Client: The target is a death domain-containing protein from Amphimedon queenslandica: EVIKATGEHNTSTTRIKLDIKDLDIVIEELTILNHLPCHIWHDLGLQLGLYQPRLEDINEDNNGDSKKCFRQCMSAWLREEDKVREKGGHSWSSLATALDKEGKHSIATNIRDKYCK

The starting antibody Fv is: VH: EVQLVESGGGLVQPGGSLRLSCAASGFTFSKYAMNWVRQAPGKGLEWVGEIFISSYGYTTHYAESVKGRFTISRDDSKNSLYLQMNSLKTEDTAVYYCARLSITKRERETGKNAHGPWGQGTTVTVSS VL: DIVMTQTPLSLSVTPGQPASISCKSSQSLLYKEGIYELNWVLQKPGQSPQRLIYEASKRVSGVPDRFSGSGSGTDFTLKISRVEAEDVGVYYCMQRLDFTTFGQGTKLEIK

Predicted structure:
Amino acid sequence: EVIKATGEHNTSTTRIKLDIKDLDIVIEELTILNHLPCHIWHDLGLQLGLYQPRLEDINEDNNGDSKKCFRQCMSAWLREEDKVREKGGHSWSSLATALDKEGKHSIATNIRDKYCK
Amino acid sequence: EVQLVESGGGLVQPGGSLRLSCAASGFTFSKYAMNWVRQAPGKGLEWVGEIFISSYGYTTHYAESVKGRFTISRDDSKNSLYLQMNSLKTEDTAVYYCARLSITKRERETGKNAHGPWGQGTTVTVSS
Amino acid sequence: DIVMTQTPLSLSVTPGQPASISCKSSQSLLYKEGIYELNWVLQKPGQSPQRLIYEASKRVSGVPDRFSGSGSGTDFTLKISRVEAEDVGVYYCMQRLDFTTFGQGTKLEIK
Repeated sequence: EVIKATGEHNTSTTRIKLDIKDLDIVIEELTILNHLPCHIWHDLGLQLGLYQPRLEDINEDNNGDSKKCFRQCMSAWLREEDKVREKGGHSWSSLATALDKEGKHSIATNIRDKYCK
Repeated sequence: EVQLVESGGGLVQPGGSLRLSCAASGFTFSKYAMNWVRQAPGKGLEWVGEIFISSYGYTTHYAESVKGRFTISRDDSKNSLYLQMNSLKTEDTAVYYCARLSITKRERETGKNAHGPWGQGTTVTVSS
Repeated sequence: DIVMTQTPLSLSVTPGQPASISCKSSQSLLYKEGIYELNWVLQKPGQSPQRLIYEASKRVSGVPDRFSGSGSGTDFTLKISRVEAEDVGVYYCMQRLDFTTFGQGTKLEIK
């Protein structure tokens, strides 16, 4: 009973803000576990609050490789670059909202169920 | 020589459709997001929309005034940009330009090739 | 949408005299590290638009040094130190931080 309560208490801490150390977890959750196509990275970045010139620079710096661009985009989001804070910051909840706006409702639901409840 | 050449403008009735084309040459078309910008008679420039590149998934964004009625597409193998305009209104009467509005980091460092390009425009007239 | 407001909308200048055009944005155009995503575009009579200034103050290669851009935050200025006949046209400020929007344009004429 006490162990189960402690475990549920740990679950509630998953709603706190993420940071750059969580990058690999975010990438794995989206692309491996939920099969999010990496080419969505640009529009997802816009929904998360990143500016167009940043996304253009990411694309140029990675020679158009969508997988690398996706990683750099998520890294910028976790650093709260541009207007990310105004769009809800670097949290699983904000990510799920952005995914809904991009039509990825199933993935957004999975994220909310796993990390936001 | 870097060029953009629009075509397909003409006279259409309200509610009609028209497809504009833009042929690009002299630069690596597939590397750049492309834009449509219009200019109504006697008015200023108004952004219509943008289509992104392969690494972005070829996504598109539109001004609210045309959303749902206009569709931008591109064919990188033909260096061509397109604007499909449906449900045209008299307010859509304008010269339509295709334009490269982004500049790369390298172009920003040198200032070279940062003028444009913009096409010469093609005229769309929507009237009864 | 970021709204861009230009003043004046029309400017008549004696050749050789300076000209100054103001552009105000509805929100900061700061991108990063003092870089502002503000462009100046010129449309000469009968011609297509062309960019003159990017990042608020940087001249496109080949643009005469009598053109200078300045400003920060939401307030930007284009100056022409000595206007020449070839400078006539309509000047637009343009932001590309969040999609693209243009100012209303400033028509420059020689008197």

Consultant: Every structure and outcome here is a computer prediction, with no laboratory measurement behind it.

Client: Numbering each chain sequentially, the first trial makes heavy p.Ser55Thr and p.Thr59Lys in CDR-H2. What happens?

Consultant: Heavy Ser55 hydrogen-bonds to target Asn59 and, through its backbone, Trp41 and Ser66; heavy Thr59 bonds to target Asp43. Predicted binding is reduced. The lysine pairs with target Glu102, but the Ser66 and Asp43 bonds disappear, probably outweighing that gain.

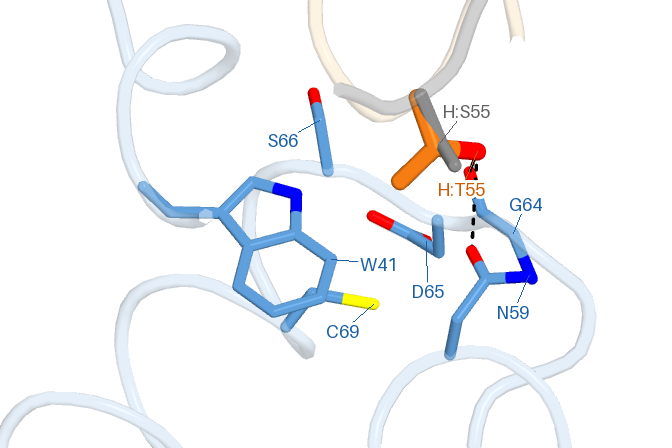
Heavy p.Ser55Thr near target Trp41, Asn59 and Ser66, with the old side chain gray, the new orange and target residues blue. Throughout, dashed lines are the polar contacts of just the one model drawn; the description keeps to bonds found in a majority of the models.

Client: What about light p.Asp98Glu in CDR-L3?

Consultant: The aspartate has no lasting target contact. This mutation is predicted to improve binding and becomes the parent, the design we build on. Glutamate reaches target Tyr51 and forms a salt bridge with Lys83, though simply removing aspartate could be what helps.

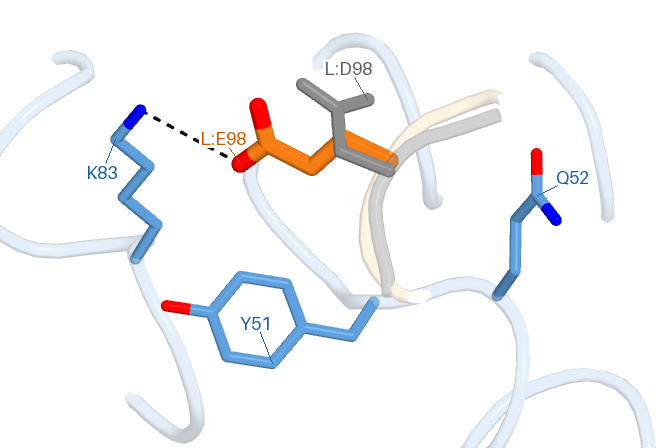
Light p.Asp98Glu beside target Tyr51, Gln52 and Lys83.

Client: And heavy p.Gly57Asn with heavy p.Arg108Asn?

Consultant: The glycine, in CDR-H2, grazes target His39; the arginine, in CDR-H3, pairs with target Asp57. The variant underperforms in silico and is dropped. Heavy Asn57 rests against target His39, but the salt bridge is gone. Either mutation could be responsible.

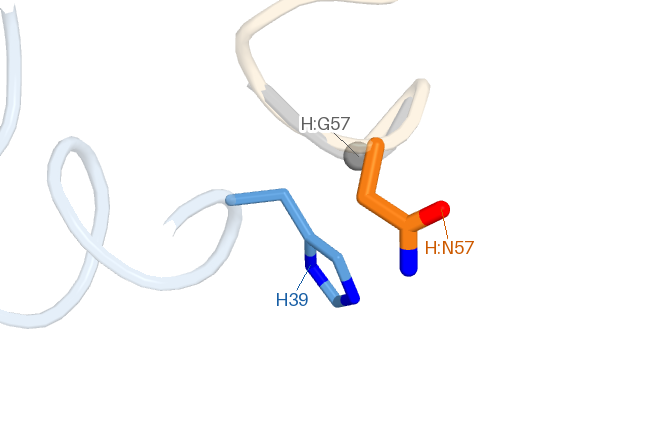
Heavy p.Gly57Asn beside target His39.

Client: How does light p.Glu98Thr fare?

Consultant: The glutamate contacts target Tyr51 and Lys83. Predicted binding is unchanged, so the parent stays. Threonine keeps only the Tyr51 contact, suggesting that the salt bridge is dispensable.

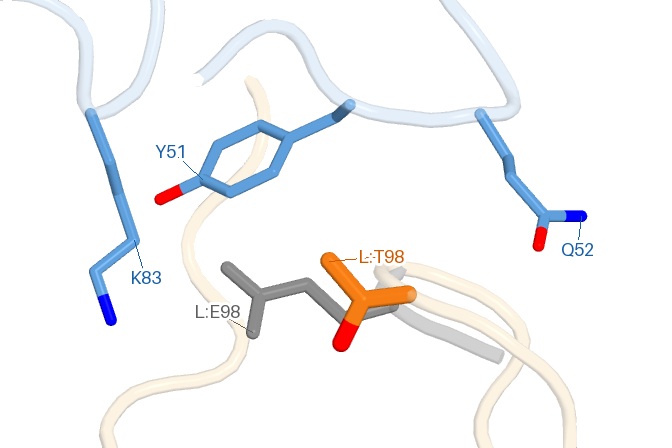
Light p.Glu98Thr with target Tyr51 and Lys83.

Client: What if light p.Glu98Ser accompanies light p.Phe99Tyr?

Consultant: Next to that same glutamate, light Phe99 bonds through its backbone to target Gln52. Predicted binding is again unchanged, and neither mutation is kept. Serine only brushes Gln52, while tyrosine preserves the backbone bond, which needs no particular side chain.

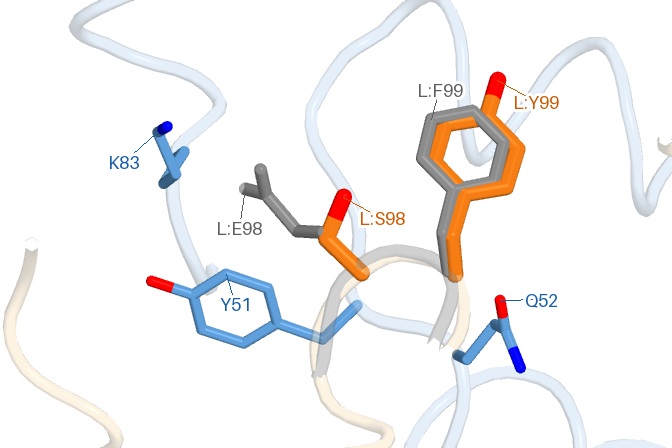
Light p.Glu98Ser and p.Phe99Tyr near target Tyr51, Gln52 and Lys83.

Client: What comes of heavy p.Phe52Leu with light p.Gln27Glu?

Consultant: The phenylalanine, in CDR-H2, lies against target His42; the glutamine, in CDR-L1, skims target Lys83. This is expected to be a weaker binder, so the parent stands. Leucine still meets His42, and glutamate gains a salt bridge to Lys83. Perhaps a flat ring suits the histidine better, but the two effects are not separated.

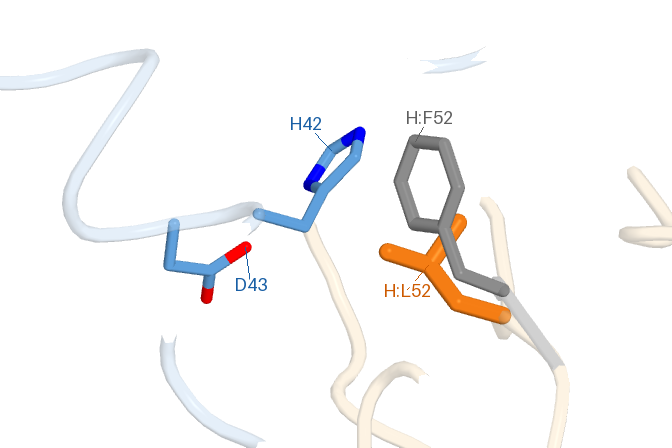
Heavy p.Phe52Leu beside target His42 and Asp43.

Client: And heavy p.Gly57Leu with light p.Leu97Val?

Consultant: Heavy Gly57 hardly reaches target His39. Light Leu97, in CDR-L3, nestles against target Tyr51 and Pro53 and bonds backbone to backbone with Gln52. The pair is predicted to impair binding and is discarded. The new leucine contacts His39, while the shorter valine loses Pro53. Poorer nonpolar packing could explain it, as could losing glycine's backbone flexibility.

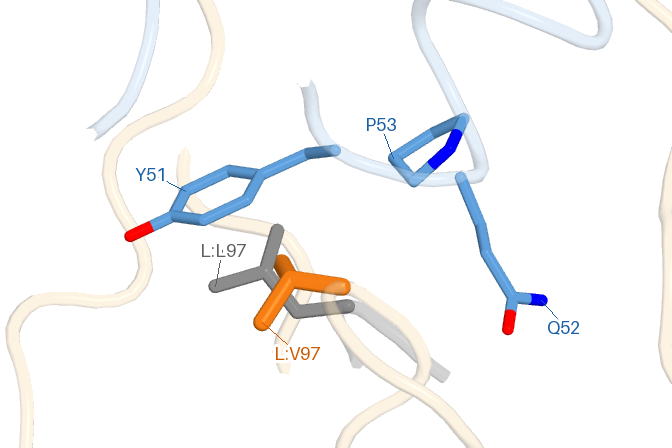
Light p.Leu97Val with target Tyr51, Gln52 and Pro53.

Client: What do heavy p.Phe52Tyr and p.Tyr56Met do?

Consultant: Both original CDR-H2 rings touch target His42, and heavy Tyr56 also meets target Trp41 and Asn59. Predicted binding is improved, making this the parent. Heavy Tyr52 keeps its ring contact and adds hydrogen bonds to target Gln52 and Glu56; methionine retains its predecessor's partners and adds Glu56. The added hydroxyl plausibly suits this polar helical surface, though the more flexible methionine may also contribute.

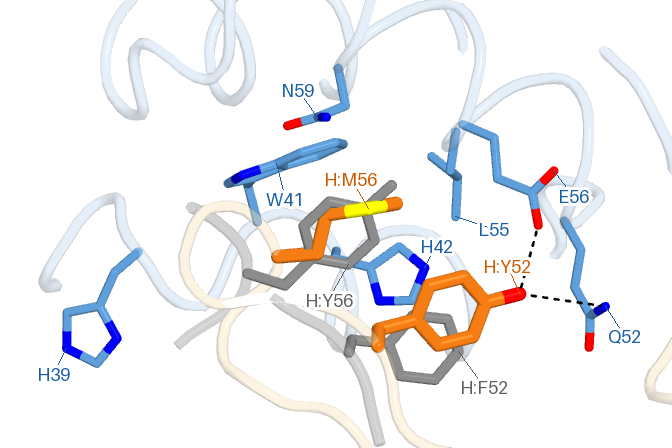
Heavy p.Phe52Tyr and p.Tyr56Met among target Trp41, His42, Gln52 and Glu56.

Client: How about heavy p.Ala33Ser in CDR-H1?

Consultant: The alanine makes no consistent contact. Predicted binding is unchanged, and alanine stays. Serine just grazes target Glu56, apparently too lightly to matter.

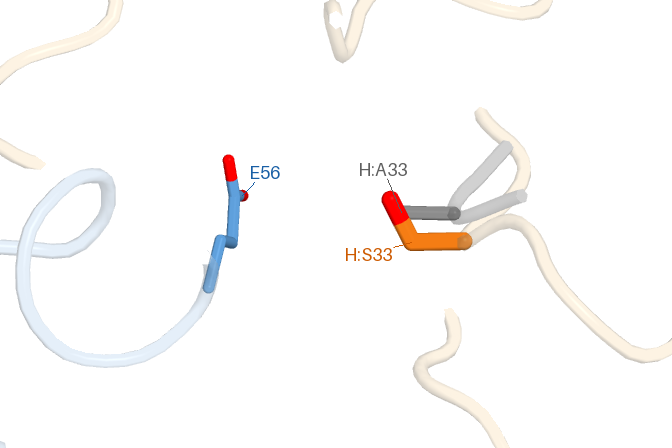
Heavy p.Ala33Ser near target Glu56.

Client: And light p.Gln27Ala with light p.Arg96Asn?

Consultant: The glutamine skims target Lys83; the arginine, in CDR-L3, has a salt bridge to target Glu56 and a backbone bond to Gln52. The variant matches the parent in silico and is not adopted. Both arginine bonds vanish, but heavy Ser102 picks up a hydrogen bond to target Glu56, which may compensate.

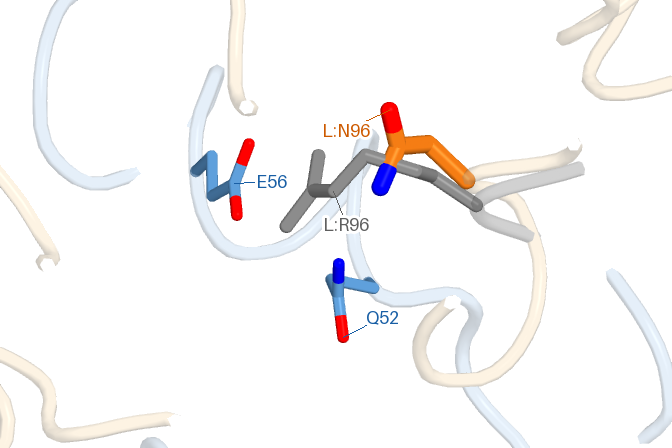
Light p.Arg96Asn beside target Gln52 and Glu56.

Client: What follows from heavy p.Ser55Arg and p.Thr104Ala?

Consultant: The serine sits against target Gly64 and bonds to Trp41 and Asn59; the threonine, in CDR-H3, brushes target Glu60. Predicted binding is greatly reduced, so both mutations are dropped. Arginine bonds to the backbone of target Asn63 but loses both of serine's bonds, while alanine still brushes Glu60. Excess bulk at heavy 55 seems the likelier cause, although it is not isolated.

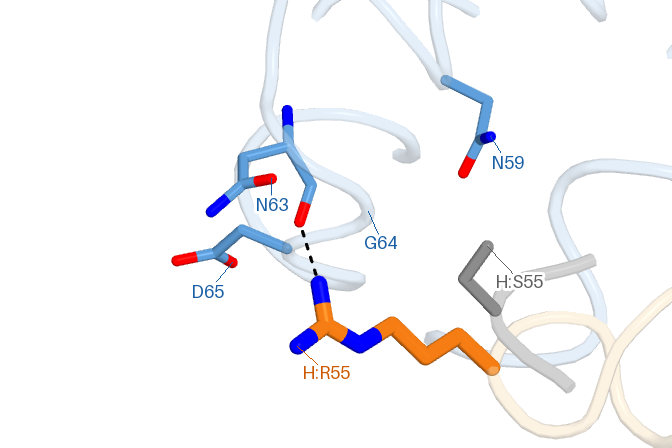
Heavy p.Ser55Arg near target Asn59, Asn63 and Gly64.

Client: What about heavy p.Met56Thr with light p.Glu37Met?

Consultant: Heavy Met56 touches target Trp41, His42, Glu56 and Asn59; light Glu37, in CDR-L1, scarcely meets target Pro53. This variant outperforms the parent in silico and replaces it. Threonine keeps just Trp41 and His42, and light Met37 settles against target Pro53. Heavy Glu50, Ser55 and Ser102 gain hydrogen bonds, while a few contacts elsewhere lapse. A compact threonine may let its loop seat better, and methionine probably suits proline's nonpolar ring, but neither earns sole credit.

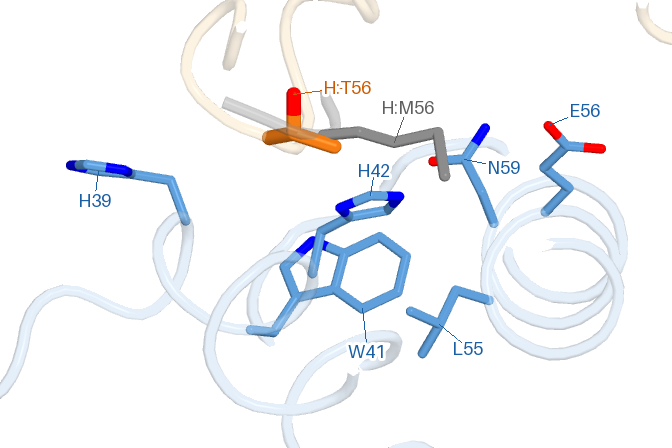
Heavy p.Met56Thr among target Trp41, His42, Glu56 and Asn59.

Client: And heavy p.Lys105Arg with p.Arg108Asp, both in CDR-H3?

Consultant: The original lysine and arginine form salt bridges with target Asp61 and Asp57, respectively. Predicted binding is unchanged, leaving the parent in place. Both bridges go, but heavy Arg105 pairs with target Glu60, and heavy Ile103 gains contacts with target Gln52, Pro53 and Glu56. The loop seems able to trade one set of contacts for another.

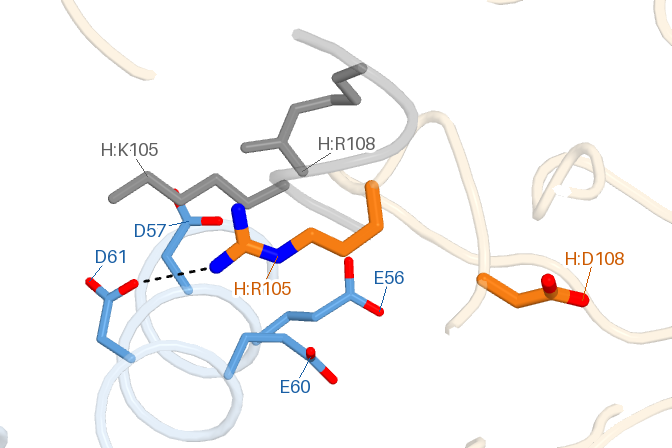
Heavy p.Lys105Arg and p.Arg108Asp near target Asp57, Glu60 and Asp61.

Client: How do heavy p.Thr56Tyr and light p.Glu98Asp fare?

Consultant: The threonine touches target Trp41 and His42, and the glutamate pairs with target Lys83. Restoring these two starting residues makes predicted binding much weaker, so the parent stays. Tyrosine adds target Asn59, but the salt bridge disappears, as does the backbone bond from light Leu97 to target Gln52. Either mutation might disturb how the loops sit.

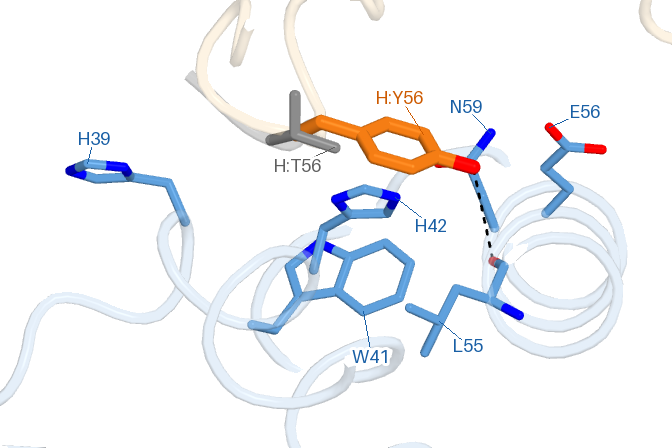
Heavy p.Thr56Tyr beside target Trp41, His42 and Asn59.

Client: What of heavy p.Arg106Tyr with light p.Glu98Asn?

Consultant: The arginine, in CDR-H3, bonds through its backbone to target Glu60; the glutamate pairs with target Lys83. Predicted binding is unchanged, and neither is carried forward. Tyrosine keeps the backbone bond, while asparagine merely grazes target Gln52. Again the Lys83 bridge looks optional.

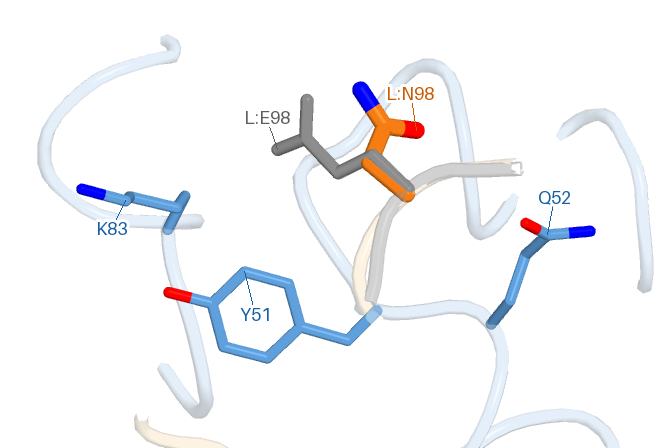
Light p.Glu98Asn with target Gln52 and Lys83.

Client: And heavy p.Thr56Tyr with light p.Leu97Trp?

Consultant: The threonine meets target Trp41 and His42; the leucine contacts target Tyr51, Gln52 and Pro53. This is expected to be a far weaker binder and is set aside. Tyrosine again adds target Asn59. Tryptophan touches target Tyr51 and Lys83 but loses Pro53 and the Gln52 backbone bond, suggesting it is too large. Heavy Tyr56 is also suspect, having appeared in two steep drops, though never alone.

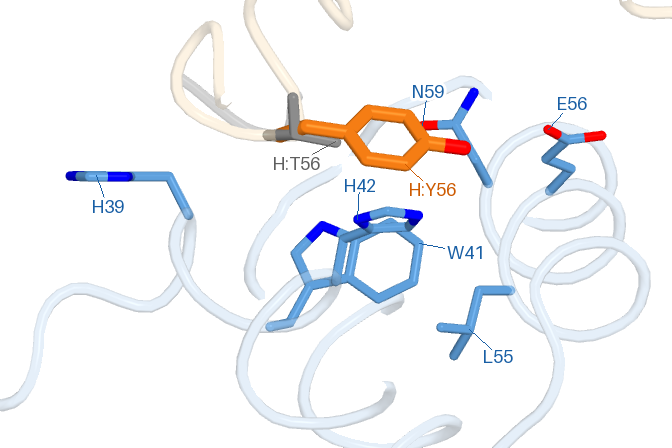
Heavy p.Thr56Tyr near target Trp41, His42 and Asn59.

Client: Which design comes out best overall?

Consultant: It carries heavy p.Phe52Tyr and p.Tyr56Thr with light p.Glu37Met and p.Asp98Glu. Its interface is confidently modelled, and predicted binding is much stronger than at the start. Its sequence is: VH: EVQLVESGGGLVQPGGSLRLSCAASGFTFSKYAMNWVRQAPGKGLEWVGEIYISSTGYTTHYAESVKGRFTISRDDSKNSLYLQMNSLKTEDTAVYYCARLSITKRERETGKNAHGPWGQGTTVTVSS VL: DIVMTQTPLSLSVTPGQPASISCKSSQSLLYKEGIYMLNWVLQKPGQSPQRLIYEASKRVSGVPDRFSGSGSGTDFTLKISRVEAEDVGVYYCMQRLEFTTFGQGTKLEIK

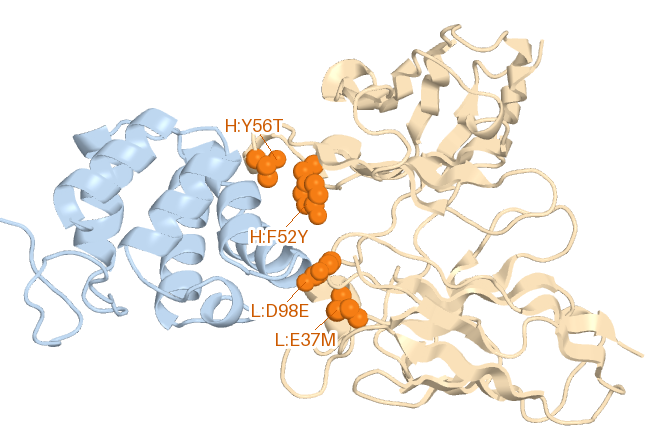
The final complex, with the target pale blue, the binder pale orange and side chains differing from the start as orange spheres.

Client: So what does this target want from a binder?

Consultant: The predictions favor a closely fitting CDR-H2: tyrosine at heavy 52 to span target His42, Gln52 and Glu56, a small serine at heavy 55, a compact threonine at heavy 56 against target Trp41 and His42, and heavy Thr59 bonding to target Asp43. They also favor medium-sized nonpolar side chains, light Leu97 and Met37, around target Pro53, with the CDR-L3 backbone bonded to target Gln52.

Individual salt bridges seem more negotiable. CDR-H3 can swap partners along the target's acidic helix, and light 98 accepts glutamate, threonine, serine or asparagine, though aspartate is disfavored. With the caution that these come from paired mutations, the predictions also argue against enlarging heavy 55, putting tyrosine at heavy 56, replacing heavy Gly57, or making light Leu97 either shorter or bulkier.